A single tryptophan sat in a loop of the target, between a strand leucine and a proline, with an aspartate-bearing loop and a helical arginine also forming part of the site. The target was an Asp23/Gls24 family envelope stress response protein from Georgenia, possibly just one domain of it.

Target sequence: MAEQRGAVRVTDRVVERIARTAVLQVDGVAPEGSTTGAIGGALGRTYPRVDCTVAGDHVRVSVEIEMLWPASAARVAREVQEAVADQLGRYAGLRADTVHVLVARVAAAAQEPRRVQ

Starting nanobody (VHH): QVQLQESGGGLVQAGGSLRLSCAASGNIFSKHINGWYRQAPGKEREFVAAISSDGNTGYADSVKGRFTISRDNAKNTVYLQMNSLKPEDTAVYYCASGGRYYWGQGTQVTVSS

Computed backbone of the complex, before any changes:
């Protein structure tokens, strides 16, 4: 209780981390920082992008993902919404009444560059 | 612990066919996107084909109509049927699962003219 009231910035980062982890567990969501051709089309952007707004015991979540073709966009979006809501409820005690999911890119999951060891 | 093992590569004449197999030691193929990628000498690894956990398939334009990906969940195996092979299909072919988190060691396919 006091920690959430007195450490909003820390709590917000934990909330976003929980949500980001939930997003990345959904089959069809592209791995973090690993996108084919993404450099040219989304300069400086990495996916997933997660924005959480906490109010009391509720949270509004906006997620932008890169999706891996040929997964179904409808299935991926639904599973992201479900996973985020479940994980935030389970690990942060928050109600995610609204989880917006934008499929910002669709890629064929090309091999990532060698710059990551 | 998940291990992926490719097989079925080899030397084949242009116009020929090969069938690649990828066997997993764990029960992962029914739960993940599974795919084939290839890398020719001096080139970046490129996507070839994938099959999603819900059964949708996708192909690179360069192989569409010639290659077919399939999955046998009972055998925990993914296949790539390659028909009408061309010299430009020469590459090491890699099996991948889990959105590229799990990779096999690769199998060489060489198509002679």
């Amino acid at each position: 209780m006091a920690e959430q009231r007195g450490a909003v910035r820390v709590t917000d980062r934990v909330v976003e981390r929980i949500a980001r982890t939930a997003v990345l567990q959904v089959d069809g969501v592209a791995p973090e920082g690993s996108t084919t051709g993404a450099i040219g089309g989304a300069l400086g952007r990495t996916y997933p992008r997660v924005d959480c707004t906490v109010a009391g015991d509720h949270v509004r979540v906006s997620v932008e993902i890169e999706m891996l073709w040929p997964a179904s966009a409808a299935r991926v979006a639904r599973e992201v919404q479900e996973a985020v809501a479940d994980q935030l409820g389970r690990y942060a005690g928050l109600r995610a009444d609204t989880v917006h999911v934008l499929v910002a890119r669709v890629a064929a999951a090309a091999q990532e560059p060698r710059r990551v060891q | 612990q998940v291990q992926l093992q490719e097989s079925g590569g080899g030397l084949v004449q242009a116009g020929g066919s090969l069938r690649l197999s990828c066997a997993a030691s764990g029960n992962i193929f029914s739960k993940h996107i599974n795919g084939w990628y290839r890398q020719a000498p001096g080139k970046e690894r490129e996507f070839v084909a994938a099959i999603s956990s819900d059964g949708n398939t996708g192909y690179a334009d360069s192989v569409k109509g010639r290659f077919t990906i399939s999955r046998d969940n009972a055998k925990n195996t993914v296949y790539l049927q390659m028909n009408s092979l061309k010299p430009e299909d020469t590459a090491v072919y890699y099996c991948a699962s889990g959105g590229r988190y799990y990779w096999g060691q690769g199998t060489q396919v060489t198509v002679s003219s």

All structures and binding effects here came from computation rather than measurement. Residues were numbered sequentially along each chain, not by an antibody scheme. Each step edited the reference, the best nanobody so far. The first reference was the starting sequence, which could not be placed reliably on the target.

Step 1 combined D54->E in CDR2 with G99->N in CDR3. The substitutions greatly enhanced predicted affinity, and both were carried forward. A defined pose appeared, in which E54 formed a salt bridge with target R75, lay against A71 and S72, and hydrogen-bonded to the S72 backbone. N99 hydrogen-bonded to the backbone of target V26, G28 and V29 and rested against D27 and L68. Glutamate reaches further than aspartate, and asparagine supplies an amide that glycine lacks, so either could have helped.

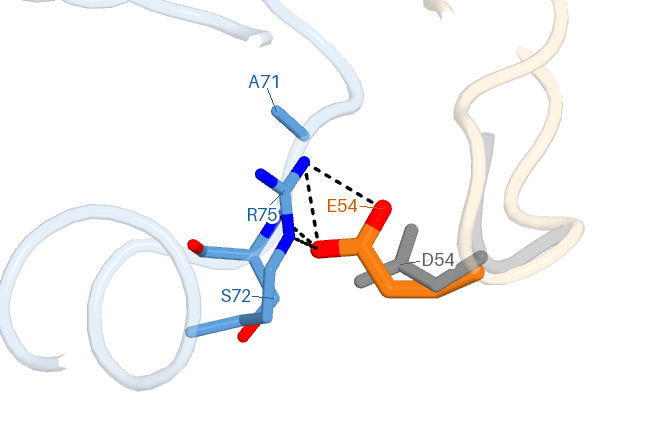
D54->E near target A71, S72 and R75, with the old side chain gray, the new one orange and target residues blue. Dashes in these pictures mark polar contacts in a single prediction; some don't hold up in repeat predictions, and the text doesn't count them.

Step 2 made E54->Q and Y59->F, both in CDR2. With these, predicted binding came out far weaker than for the reference, and the pose became uncertain. Glutamine kept the length of glutamate but not the charge that paired with target R75. Y59 had only grazed target W69, so the lost charge was the likelier cause, though it was not isolated.

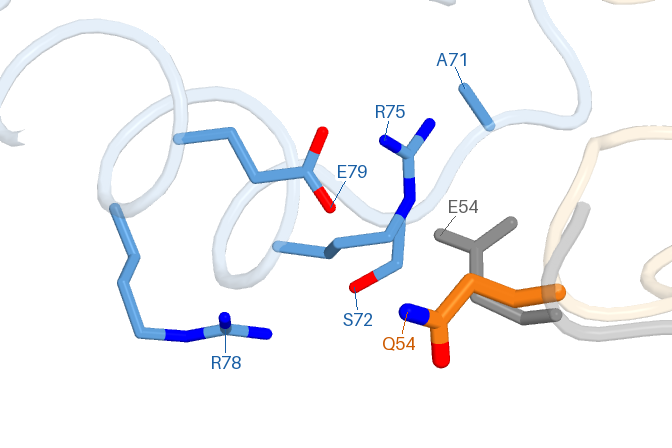
E54->Q near target A71, S72 and R75.

Step 3 tried E54->F alone. The variant's modelled binding fell far short of the reference, with no reliable placement. A phenyl ring could supply neither the salt bridge to target R75 nor a side-chain hydrogen bond to S72, which suggested that these polar contacts helped anchor the nanobody.

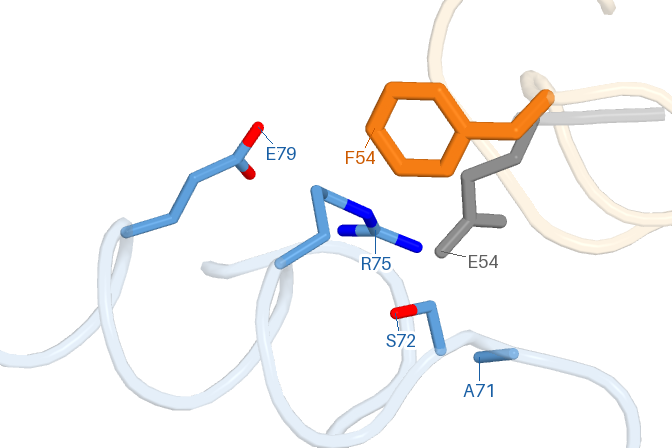
E54->F laid onto the reference pose, near target A71, S72 and R75.

Step 4 made I33->Y in CDR1. The substitution enhanced predicted affinity, and the variant became the reference. Isoleucine had lain against target D27 and L68. Tyrosine kept the L68 contact and the hydrogen bond from its own backbone to D27, and it also reached W69, touching it and hydrogen-bonding to its backbone. A longer side chain with a polar tip seemed to suit this spot.

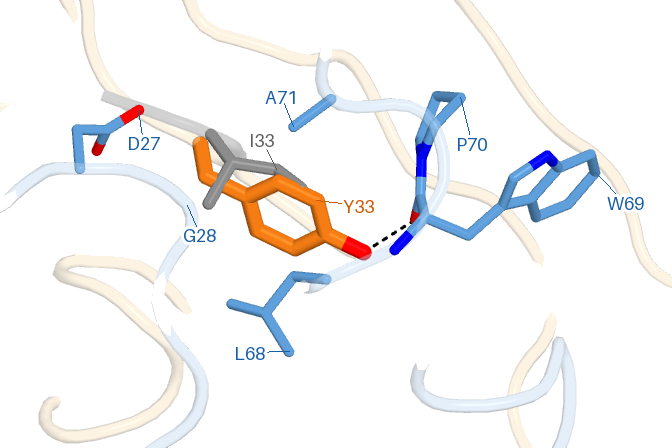
I33->Y near target D27, L68 and W69.

Step 5 paired Y33->H with G58->E in CDR2. With these, computed binding came out much weaker, and no dependable pose remained. Histidine may have been too short to reach the backbone of target W69, while glutamate put bulk and charge where glycine had just brushed W69 and P70. Either could have been responsible.

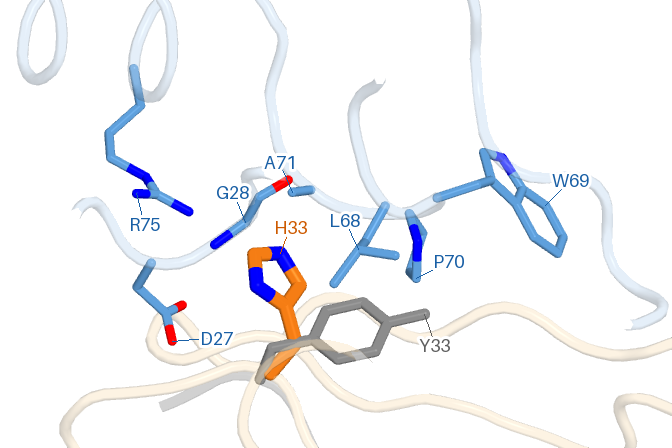
Y33->H laid onto the reference pose, near target D27, L68 and W69.

Step 6 made G58->I and Y59->V. The variant's predicted binding trailed the reference by a wide margin, without a settled pose. Both original residues had made only glancing contact around target W69, so lost contacts explained little. The branched side chains may have crowded the interface or altered the shape of CDR2.

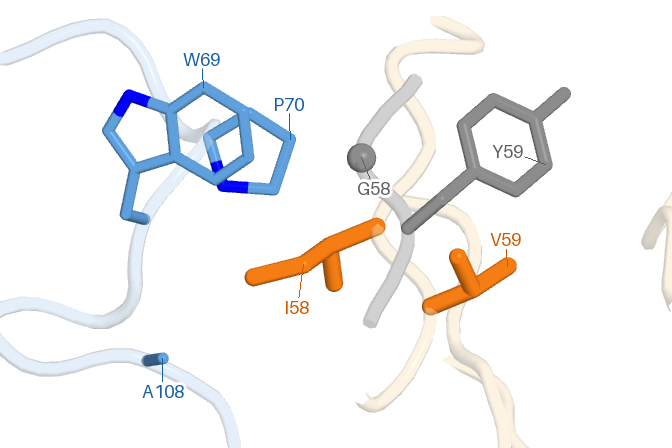
G58->I and Y59->V near target W69 and P70.

Step 7 combined Y33->V with R100->F in CDR3. The substitutions sharply reduced predicted affinity. The nanobody shifted, and V33 kept only its contact with target L68, losing the hydrogen bonds to D27 and W69. F100 met target A109, whereas arginine had lain against L68. Binder Y37 and W103 picked up target A109 and P113, but binder N99 lost its hold on V26 and D27, apparently a poor trade.

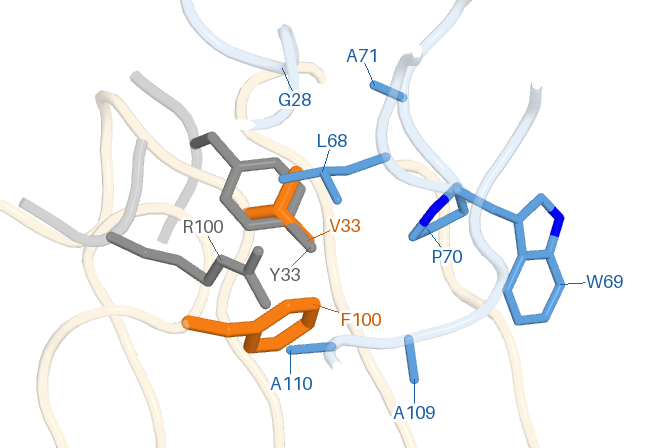
Y33->V and R100->F near target L68, W69 and A109.

Step 8 tried N99->Y. With this edit, modelled binding came out weaker than for the reference. Asparagine had hydrogen-bonded to the backbone of target V26, G28 and V29, while tyrosine made no lasting contact. The pose moved, bringing binder Y37, F47 and Y101 against target A109, A108 and P113, respectively. The loop's exposed backbone evidently suited a compact amide better than a large ring.

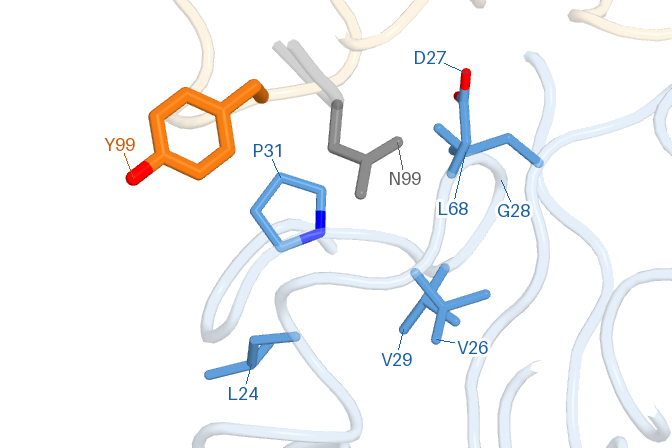
N99->Y near target V26, G28 and V29.

Step 9 made S52->R and Y59->A in CDR2. The variant's computed binding badly underperformed the reference, and its placement was unresolved. Serine had nestled against target P70 and A71, where arginine may not have fitted. Alanine also removed the ring that skimmed target W69, so the cause remained ambiguous.

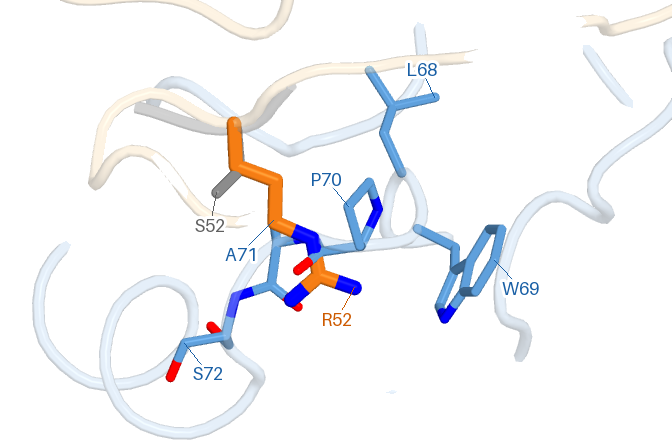
S52->R laid onto the reference pose, near target P70 and A71.

Step 10 tried N56->A in CDR2. The substitution reduced predicted affinity. Alanine still touched target P70 but could not make asparagine's hydrogen bond to its backbone. That bond probably mattered more than a new contact between binder F47 and target A108.

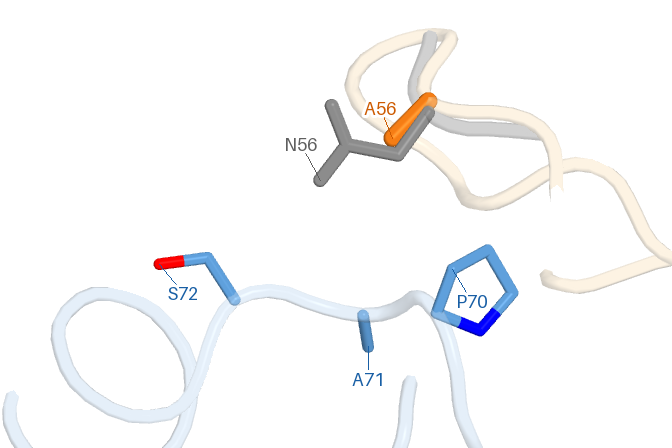
N56->A near target P70, A71 and S72.

Step 11 made Y33->V alone. With this edit, expected binding came out weaker than for the reference. The hydrogen bond to target D27 survived, since it came from the binder's backbone, but the short side chain reached neither L68 nor W69. The drop was smaller than in step 7, implying that R100->F had added to the loss there.

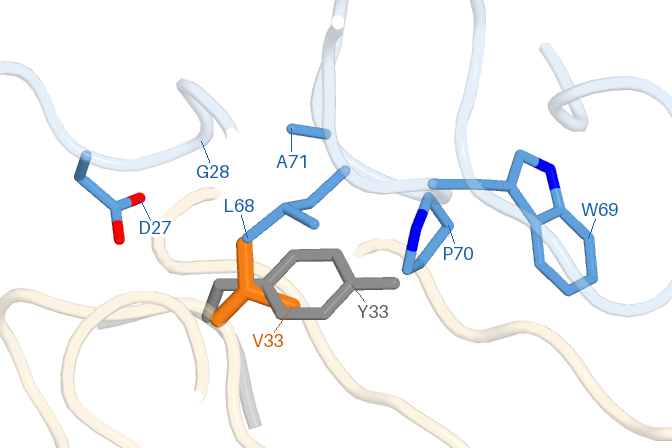
Y33->V near target D27, L68 and W69.

Step 12 paired S53->H with E54->D in CDR2. The variant's predicted binding fell well below the reference. Serine had hydrogen-bonded to target D27 and R75, whereas histidine merely leaned on D27. Aspartate kept the R75 salt bridge but lost target A71 and S72. The salt bridge alone therefore seemed insufficient, though the two edits' shares could not be separated.

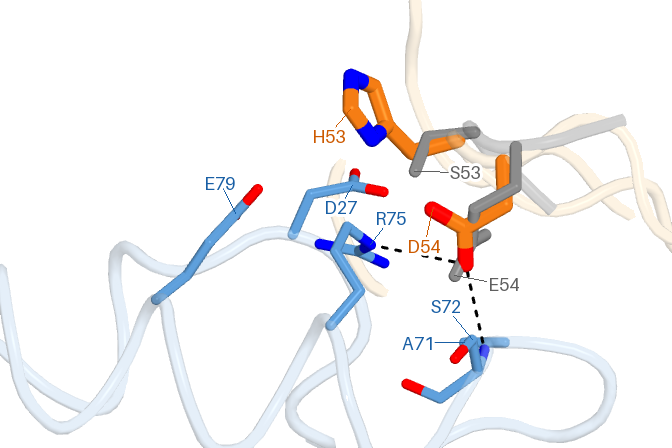
S53->H and E54->D near target D27, S72 and R75.

Step 13 tried G58->L. The substitution greatly reduced predicted affinity and left the pose undetermined. Glycine had scarcely met target W69 and P70, so there was little contact to lose. More plausibly, the position offered little room or needed glycine's backbone freedom.

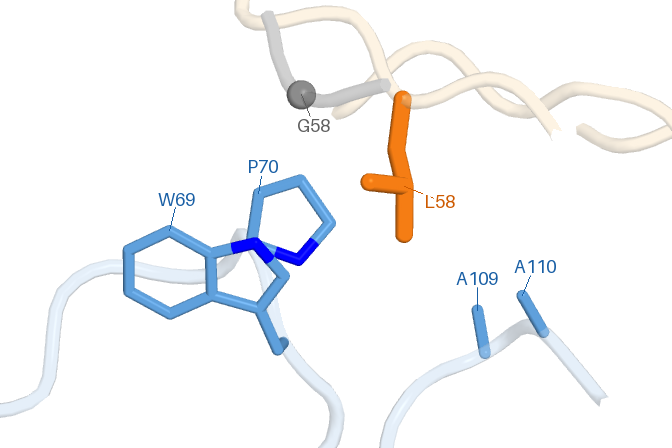
G58->L near target W69 and P70.

Step 14 made S52->W and Y59->I. With these, computed binding came out far weaker, and no trustworthy pose emerged. As in step 9, a large residue replaced the serine beside target P70 and A71. Crowding fitted both results, but binder Y59 had also changed both times.

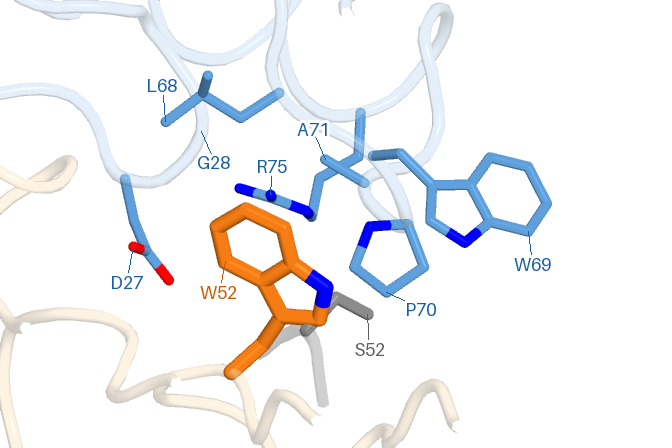
S52->W near target W69, P70 and A71.

Step 15 combined Y33->R with R100->L. The variant's predicted binding outperformed the reference, and both edits were carried forward. R33 no longer lay against target W69 but still hydrogen-bonded to its backbone, and it kept the D27 bond and L68 contact. L100 retained target L68 and added P31, nonpolar partners well matched to leucine. Binder H32, F47 and E54 also settled against target D27, A108 and R75, respectively. Neither edit could be credited alone.

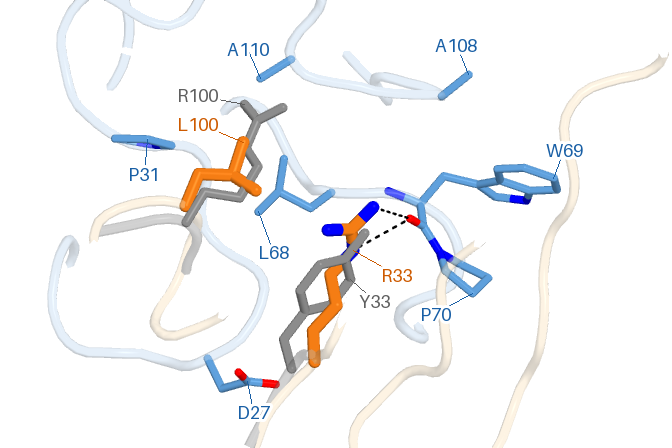
Y33->R and R100->L near target D27, P31, L68 and W69.

Step 16 made S52->R and N56->S. The substitutions severely reduced predicted affinity, and the nanobody lost its defined placement. Both original residues had touched target P70. Arginine may have crowded it, and serine may have been too short to replace asparagine's hydrogen bond to its backbone.

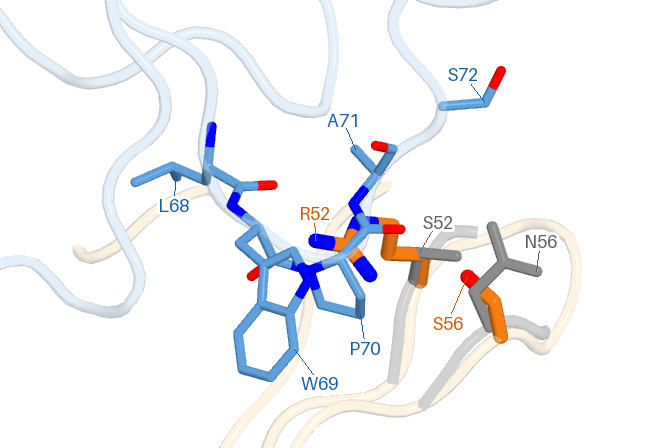
S52->R and N56->S laid onto the reference pose, near target P70 and A71.

Step 17 tried G58->I alone. With this edit, modelled binding came out weaker than for the reference. Isoleucine made fuller contact with target W69 and P70 than glycine had, and binder N99 gained contact with target G28 and V29. However, binder F47 lost W69 and binder S52 lost A71, suggesting that the added bulk displaced its neighbours. The contacts did not explain why isoleucine kept a pose when leucine had not.

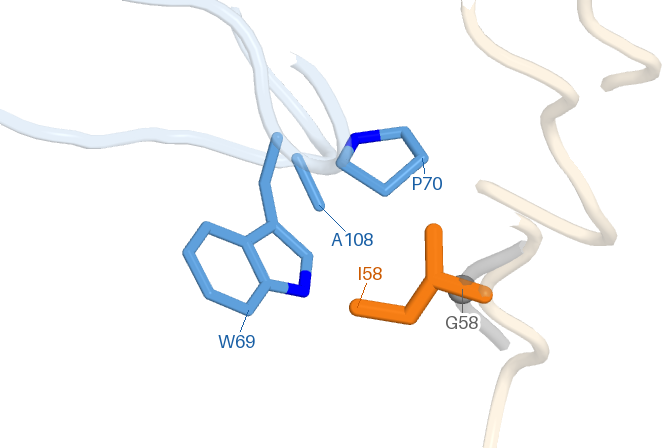
G58->I near target W69, P70 and A108.

Step 18 made E54->L. The variant's predicted binding underperformed the reference. Leucine still lay against target R75 but gave up the salt bridge and the contacts with A71 and S72. Binder S52 also lost target A71, and binder N56 lost P70, as though glutamate had been holding much of CDR2 in place.

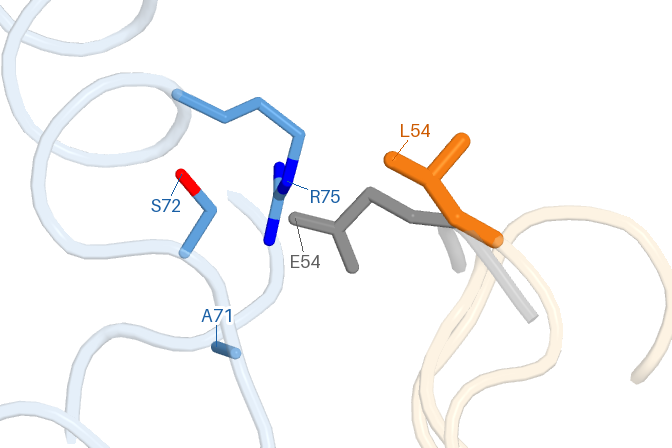
E54->L near target A71, S72 and R75.

The best design was the one from step 15, carrying I33->R, D54->E, G99->N and R100->L relative to the start. It had a confidently modelled interface and far stronger predicted binding than the starting nanobody.

Final sequence: QVQLQESGGGLVQAGGSLRLSCAASGNIFSKHRNGWYRQAPGKEREFVAAISSEGNTGYADSVKGRFTISRDNAKNTVYLQMNSLKPEDTAVYYCASGNLYYWGQGTQVTVSS

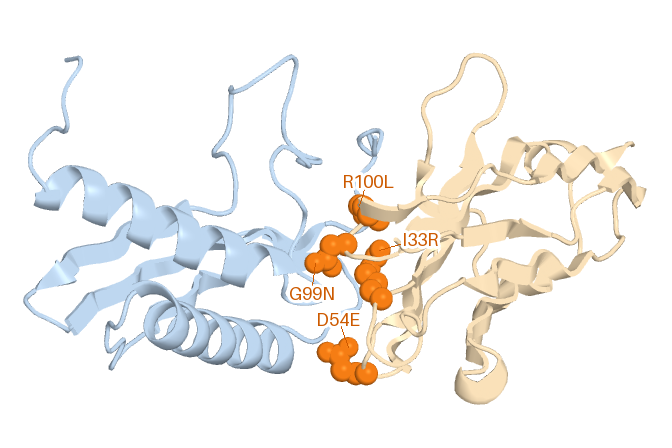
The final complex, with the target pale blue, the binder pale orange and side chains that differ from the start as orange spheres.

Overall, the predictions favored a binder that hydrogen-bonded to the target's exposed loop backbone. In CDR2, that meant glutamate at 54, with the charge for target R75 and the reach for S72, and asparagine at 56 for P70. In CDR3, it meant asparagine at 99 for the target loop from L24 to V29. Binder position 33 did best with a long side chain able to donate a hydrogen bond to target W69, either tyrosine or arginine, the latter tested only alongside leucine at 100 against target P31 and L68.

The predictions also favored keeping glycine at binder position 58 and, less certainly, S52, S53 and Y59, which were only ever changed in pairs. They argued against an uncharged residue at 54, a bulky ring at 99, short side chains at 33 or 56, and extra bulk facing target W69 and P70 from 52 or 58.